The target is flagellar protein FliT from Laribacter hongkongensis.

Target sequence: MAMSEPVHELHSVLRQLEAWLNSSGEDVSQLEAALTRYSEQAALLADLLEQDSVPADQLSGLAELHQRVFALMQSRHADLAHQLSSERQVTRIQRAYGG

Starting minibinder sequence: NEEEFSFEGPIGKLLEIIVKIYVGDDDDEDKDKLKKALKIQAEFEEKARKNPKKYNKFYLKIYEAYAEKNGPSSKIEKIIKALKKAIKK

Here is the predicted structure of the unmutated complex.
Amino acid sequence: MAMSEPVHELHSVLRQLEAWLNSSGEDVSQLEAALTRYSEQAALLADLLEQDSVPADQLSGLAELHQRVFALMQSRHADLAHQLSSERQVTRIQRAYGG
Amino acid sequence: NEEEFSFEGPIGKLLEIIVKIYVGDDDDEDKDKLKKALKIQAEFEEKARKNPKKYNKFYLKIYEAYAEKNGPSSKIEKIIKALKKAIKK
């Protein structure tokens, strides 16, 4: 019967990350704070899960949020990677559209 | 295609590219915060590599809970299988 604080904290921080990923991504301080909390709470949850101390119902809600955030991060990474690599190619696309 | 799950993970990849986009001027406090975040995430991912039983079990439990509620997909089942294999020694 674990009313696990790391589960509640991870839910909170993953919602914070989701909000950041759905925004313009300008608030770097918010991102840094969220990742710090994620790393700390993920390590604590990993300890609890090693001992099977967390009910499955708590994990399924967290797992859905985790998968959404993962997908958003992969999407944002792909967008930024394309932006970075196509800085060399952006000139050609801009010419096609007339600027 | 074959390596959709990784402990480097989307977080680390996202941070690395954000740092590359913002690195061109050392005066920005945001660059310092991103460097801290990248270091924290890199340390977490390194812990996961050094303690695979603990952290692979963490991710396995997460993915199994997701698959149980939403049904398995080919992608999620491959990740679960890889995690189980990594834990099984």

Every structure and binding outcome described here is a computational prediction, not a measurement.

## Variant 1

The mutation p.Lys33Arg is in binder helix 2, where lysine hydrogen-bonds to target Ser29 and touches Glu32. As modeled, it appears to leave binding about the same, so the starting design remains the baseline. Arginine forms a salt bridge with Glu32 and touches Val28 and Ser29, but loses the hydrogen bond, plausibly an even trade.

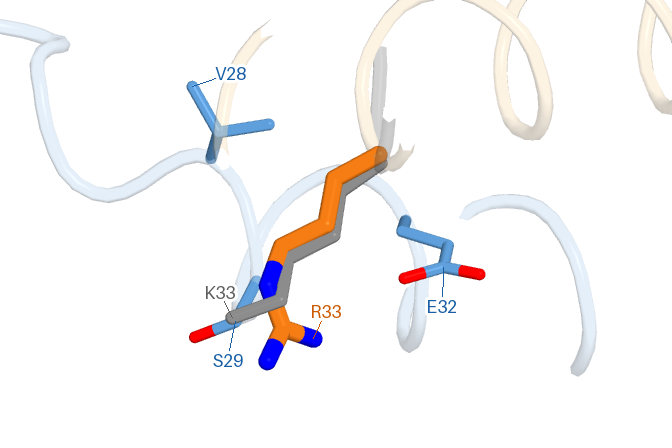
Binder p.Lys33Arg beside target Val28, Ser29 and Glu32, with the old side chain gray, the new one orange and target residues blue. Here and below, any dashes link polar atoms that lie close in one sampled model; the description keeps to bonds found in a majority of the models.

## Variant 2

In p.Leu15Met/p.Lys69Thr, the helix 1 leucine originally meets target Leu35, and the helix 3 lysine meets Ser60. With both applied, binding is expected to weaken, and the baseline stays. No reliable complex emerges, so contacts cannot show which mutation matters.

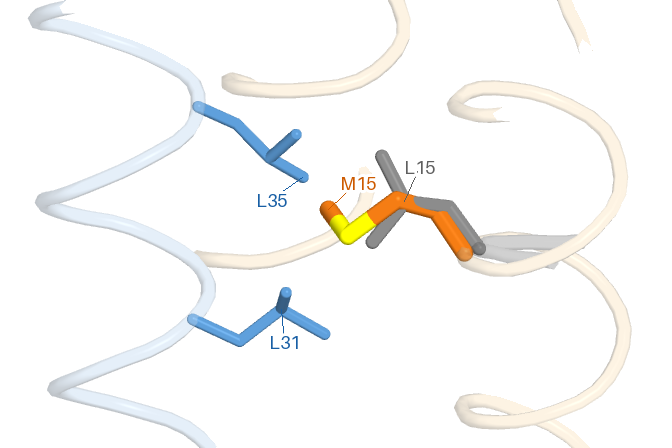
Binder p.Leu15Met near target Leu31 and Leu35.

## Variant 3

The pair p.Lys54His/p.Phe58Tyr alters helix 3. Binder Lys54 forms a salt bridge with target Asp47, while Phe58 rests against Ala42, Leu45, Ala46 and Leu49. If these mutations are made, predicted binding is poorer, and neither is kept. The pose is uncertain, but losing a charge pair or pushing a hydroxyl into a nonpolar patch could each be costly.

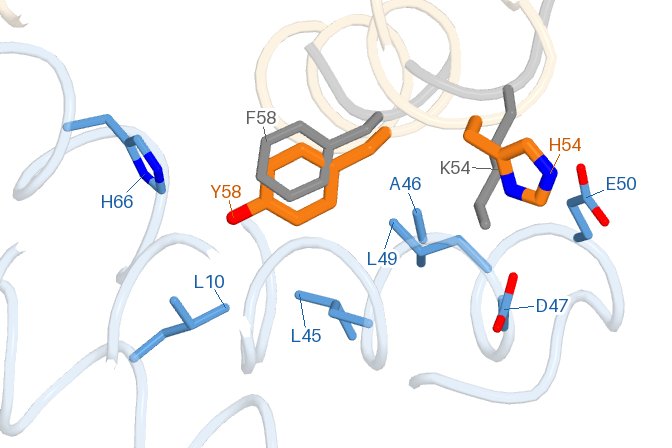
Binder p.Lys54His/p.Phe58Tyr near target Leu45, Ala46, Asp47, Leu49 and Glu50.

## Variant 4

Before p.Pro10Ala/p.Ile21Met/p.Phe44Gln, binder Pro10 touches target Phe70 and Gln74, Ile21 touches Leu80, and Phe44 lies against Ser39 and Ala42. Together, the mutations strengthen predicted binding, and this becomes the baseline. Ala10 meets target Phe70 and Met73, Met21 spans Leu80 and Leu84, and Gln44 hydrogen-bonds to Ser39. Binder Phe7 also gains target Val69 and Met73. Wider nonpolar contact and a polar partner for serine may both help, though no mutation can be credited separately.

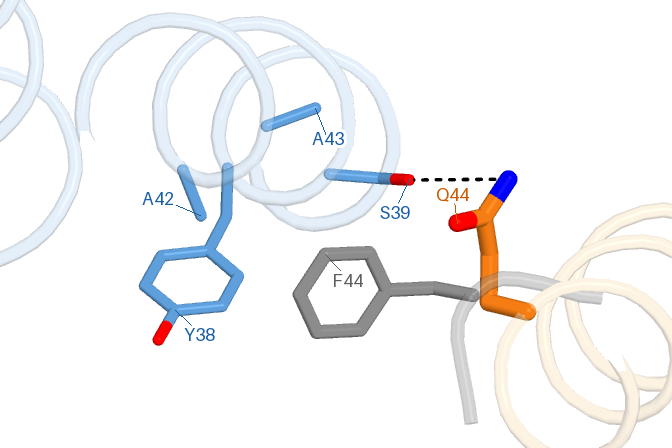
Binder p.Phe44Gln near target Tyr38, Ser39, Ala42 and Ala43.

## Variant 5

The mutation p.Ile18Lys replaces a helix 1 residue that now only grazes target Trp20 and Leu80. It yields a tighter binder in the prediction and joins the baseline. Lysine makes fuller contact with both residues, probably because its long hydrocarbon stem can lie along them while the charged tip stays solvated.

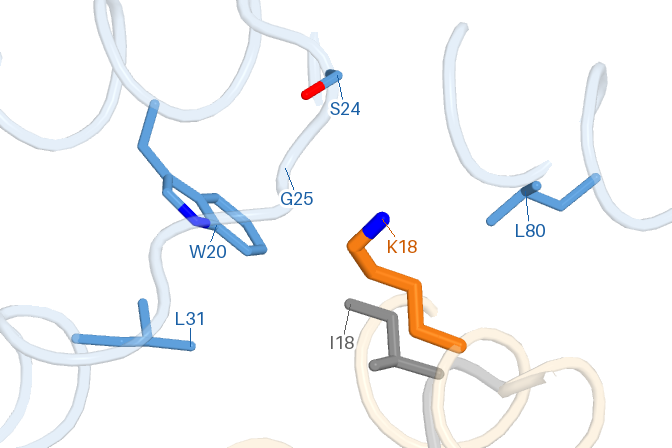
Binder p.Ile18Lys near target Trp20 and Leu80.

## Variant 6

In p.Glu8Leu/p.Ile11Val/p.Lys54Asn, binder Glu8 starts out brushing target Tyr38, Ile11 contacts Leu35 and Met73, and Lys54 touches Ala46 and pairs with Asp47. Predicted binding afterward is sharply reduced, and the baseline is unchanged. Leu8 finds no stable partner, Val11 keeps the same neighbors with less bulk, and Asn54 only skims target Glu50. The lost salt bridge is a plausible cause, as is thinner packing at position 11.

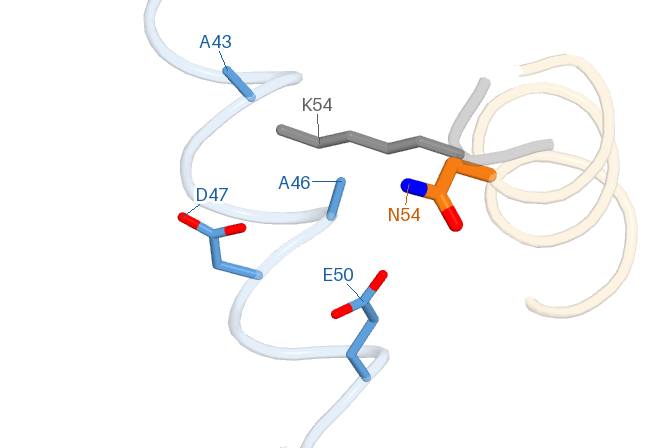
Binder p.Lys54Asn near target Ala43, Ala46, Asp47 and Glu50.

## Variant 7

The set p.Glu4Lys/p.Ile17Leu/p.Ile62Gln spans a loop and two helices. Binder Glu4 lightly touches target Phe70 and Gln74, Ile17 sits against His77, Leu80, Ala81 and Leu84, and Ile62 meets Ala63. As modeled, the set appears to impair binding severely and is dropped. There is no dependable pose, though a polar glutamine at the previously nonpolar position 62 is one suspect.

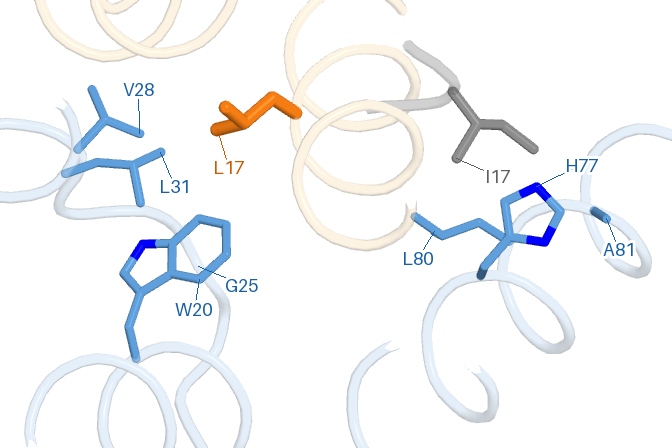
Binder p.Ile17Leu, overlaid on the baseline pose, near target His77, Leu80 and Ala81.

## Variant 8

Before p.Leu14Met/p.Leu34Val/p.Ile40Ala, binder Leu14 contacts target Arg76 and His77, Leu34 contacts Val28, and Ile40 contacts Glu32. When all three are applied, binding is expected to weaken greatly, so the baseline stands. The complex cannot be placed reliably. Two side chains shrink and one becomes more flexible, which might loosen the interface or the binder's own fold.

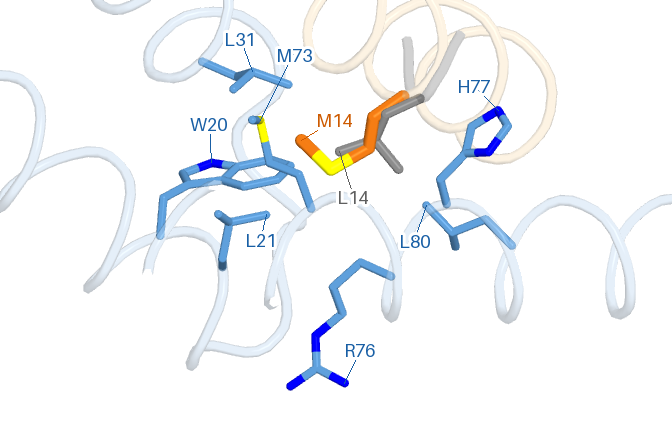
Binder p.Leu14Met near target Trp20, Met73, Arg76, His77 and Leu80.

## Variant 9

The pair p.Ser6Ala/p.Leu34Val changes a loop serine that skims target Phe70 and, again, the leucine beside Val28. If it is made, predicted binding is comparable, and the baseline is retained. Both new residues touch those same partners only faintly. Valine seems tolerable at binder position 34, which shifts suspicion in variant 8 toward p.Leu14Met or p.Ile40Ala.

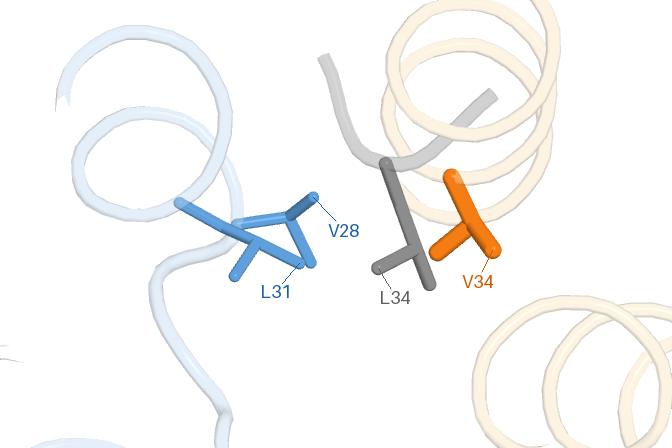
Binder p.Leu34Val near target Val28 and Leu31.

## Variant 10

Both mutations in p.Ile11Met/p.Met21Tyr lie in helix 1. Binder Ile11 contacts target Leu35 and Met73, and Met21 contacts Leu80, Gln83 and Leu84. Their predicted effect is to strengthen binding greatly, making this the new baseline. Met11 keeps both partners and adds target Trp20, while Tyr21 touches only Leu84. Binder Phe7, Ile40 and Gln41 all gain contact with target Leu35. Methionine's reach may fill this hydrophobic region better, although tyrosine's share cannot be separated.

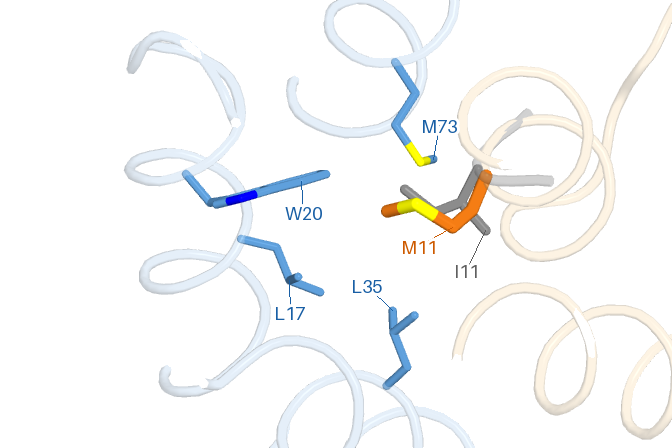
Binder p.Ile11Met near target Leu17, Trp20, Leu35 and Met73.

## Variant 11

In p.Lys57Tyr/p.Tyr63Phe, the helix 3 lysine originally touches target Glu50, and the tyrosine touches Gln67. The pair yields a looser binder in the model and is not kept. Tyr57 only brushes target Leu49, Phe63 shifts to target Ala63, and binder Phe7 leaves target Leu17 and Leu35. Removing a charge beside glutamate or a hydroxyl beside glutamine may spoil the polar match.

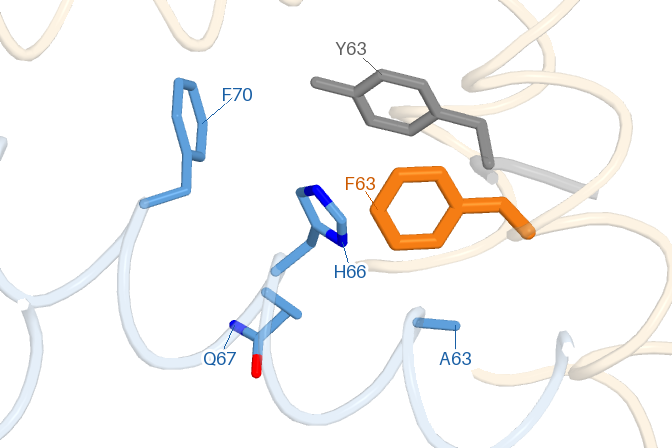
Binder p.Tyr63Phe near target Ala63, His66, Gln67 and Phe70.

## Variant 12

Before p.Ile62Gln/p.Lys69Glu/p.Lys75Glu, binder Ile62 nestles against target Ala63, His66 and Gln67. Lys69 grazes target Ser60 and Glu64, and Lys75 grazes Gln74. Predicted binding afterward falls steeply, leaving the baseline in place. No trustworthy pose results. Glutamine at position 62, shared with variant 7, is again suspect, but Glu69 might also repel target Glu64.

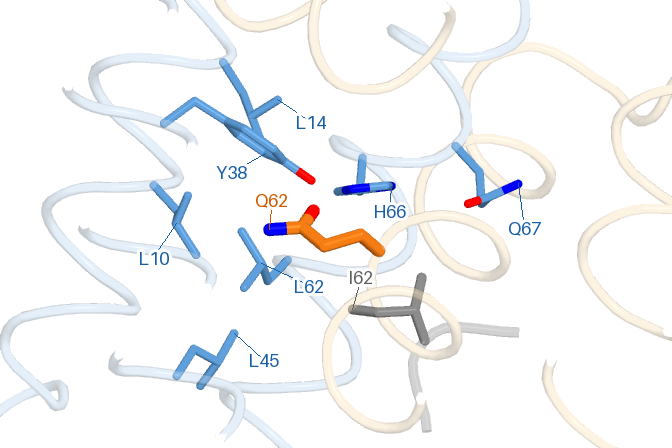
Binder p.Ile62Gln, overlaid on the baseline pose, near target Leu62, His66 and Gln67.

## Variant 13

The mutation p.Ile62Met alone changes that same isoleucine beside target Ala63, His66 and Gln67. As modeled, it appears to impair binding heavily and is discarded. Methionine keeps target Ala63 and His66 but trades Gln67 for Leu62, and binder Phe7 again leaves target Leu17 and Leu35. Taken with the glutamine variants, this suggests that isoleucine's compact, branched shape matters beyond simple hydrophobicity.

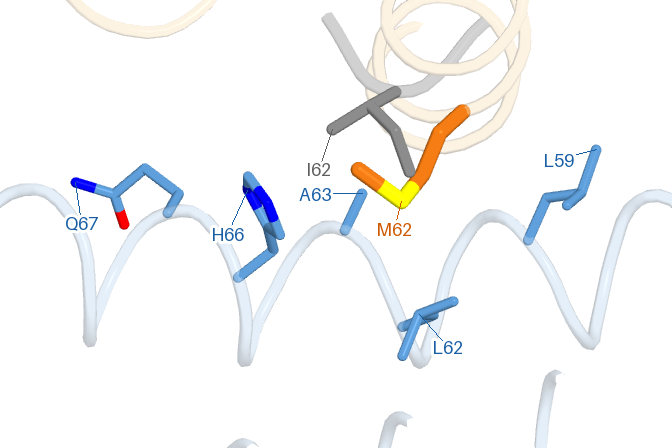
Binder p.Ile62Met near target Leu62, Ala63, His66 and Gln67.

## Variant 14

The mutation p.Leu34Phe enlarges the helix 2 residue touching target Val28. When it is applied, binding is expected to weaken substantially, and the baseline holds. The ring reaches target Trp20 as well as Val28, but binder Met11 loses Trp20, and Asp30 and Lys33 lose target Val28 and Ser29 respectively. Since valine appears tolerated here, the likely problem is bulk that displaces neighboring contacts.

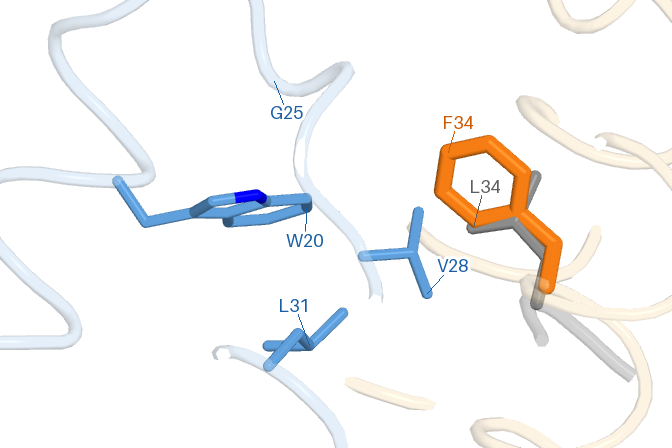
Binder p.Leu34Phe near target Trp20, Val28 and Leu31.

## Variant 15

In p.Tyr59Gln/p.Ala65Ile, both in helix 3, the tyrosine starts in faint contact with target Tyr38 and His66, and the alanine touches Leu59. If these are made, predicted binding is far poorer, and neither is carried forward. Gln59 meets target His66 and Ile65 adds Ala63, while binder Phe7 and Ile40 lose target Leu35. The local gains do not explain the decline, but a larger residue at position 65 might shift the binder's seating.

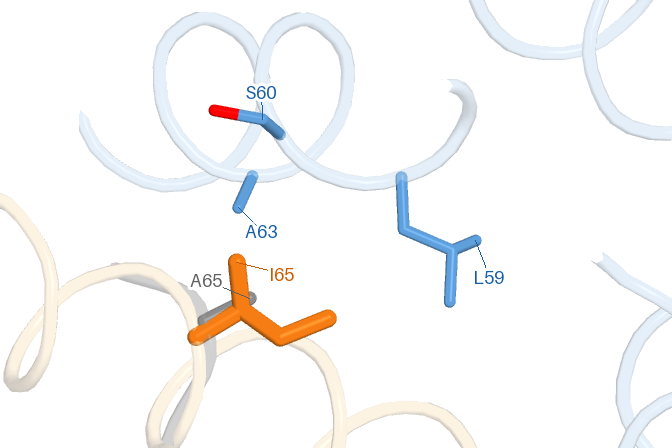
Binder p.Ala65Ile near target Leu59, Ser60 and Ala63.

## Variant 16

The mutation p.Ala37Lys replaces a helix 2 alanine lying against target Leu31. Its predicted effect is to weaken binding drastically, so alanine stays. No credible pose is available, but a long, charged side chain probably cannot fit where the helices approach so closely.

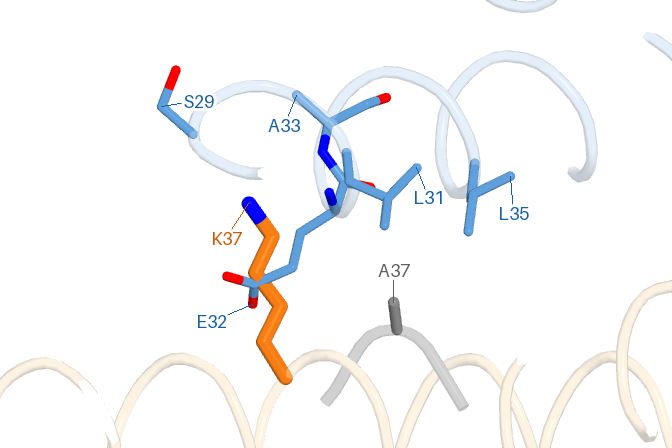
Binder p.Ala37Lys, overlaid on the baseline pose, near target Leu31, Glu32 and Leu35.

## Variant 17

Before p.Ile17Phe/p.Lys69Asn, binder Ile17 contacts target His77, Leu80, Ala81 and Leu84, while Lys69 skims Ser60 and Glu64. The pair yields a binder predicted to be roughly equivalent to the baseline, which is kept. Phe17 retains all four partners, and Asn69 hydrogen-bonds to Ser60 and Glu64. Those bonds may merely replace hydrogen bonds to water.

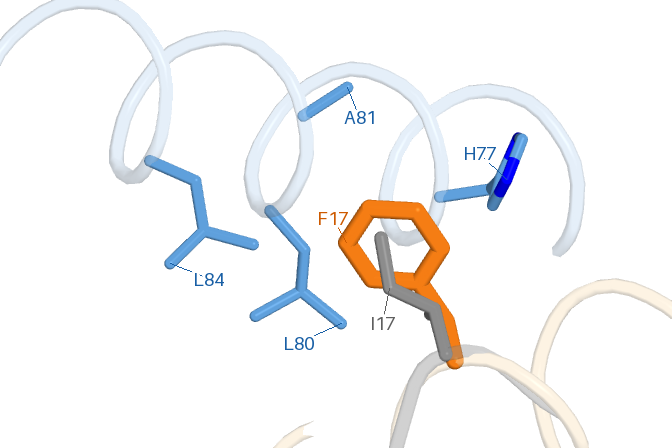
Binder p.Ile17Phe near target His77, Leu80, Ala81 and Leu84.

## What the target wants

The best design overall is variant 10, which carries p.Pro10Ala/p.Ile11Met/p.Ile18Lys/p.Met21Tyr/p.Phe44Gln. It has a confidently modeled interface and is predicted to bind far better than the start.

Final sequence: NEEEFSFEGAMGKLLEIKVKYYVGDDDDEDKDKLKKALKIQAEQEEKARKNPKKYNKFYLKIYEAYAEKNGPSSKIEKIIKALKKAIKK

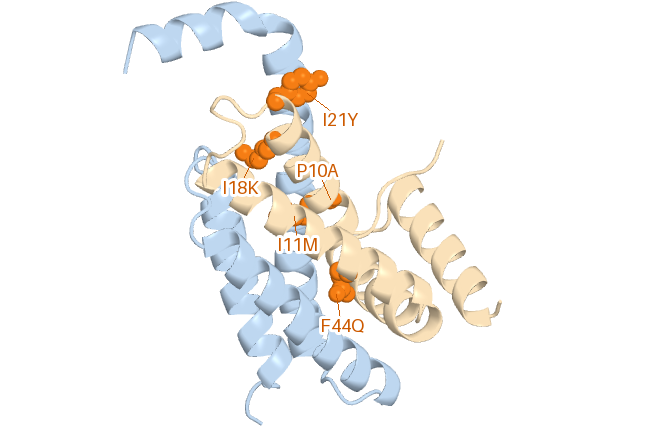
The final complex, with the target pale blue, the binder pale orange and side chains that differ from the start as orange spheres.

The predictions favor broad hydrophobic coverage from binder helix 1. Phe7 and Met11 share target Leu35 and Met73, Ala10 meets Phe70, and Leu14 lies along Arg76 and His77. Long side chains at binder positions 11 and 18 reach target Trp20, with lysine at 18 the only gain isolated by a single mutation. Binder Ile17 and Tyr21 cover the region around target Leu84, and position 17 also appears to accept phenylalanine.

On helix 2, they favor alanine at position 37 against target Leu31 and a modest aliphatic residue at 34 against Val28. On helix 3, they favor isoleucine at 62 against target Ala63, His66 and Gln67. Less certainly, since these changed only in combinations, they support keeping binder Phe58 against target Leu45, Lys54 and Lys57 by acidic Asp47 and Glu50, Tyr63 by Gln67, and a small residue at 65.

The modeled outcomes argue against bulk at binder positions 34 and 37, unbranched replacements at 62, and changes that pull Phe7 away from target Leu35. Extra polar bonds at the edges, as in the variants at binder positions 33 and 69, bring no clear predicted benefit.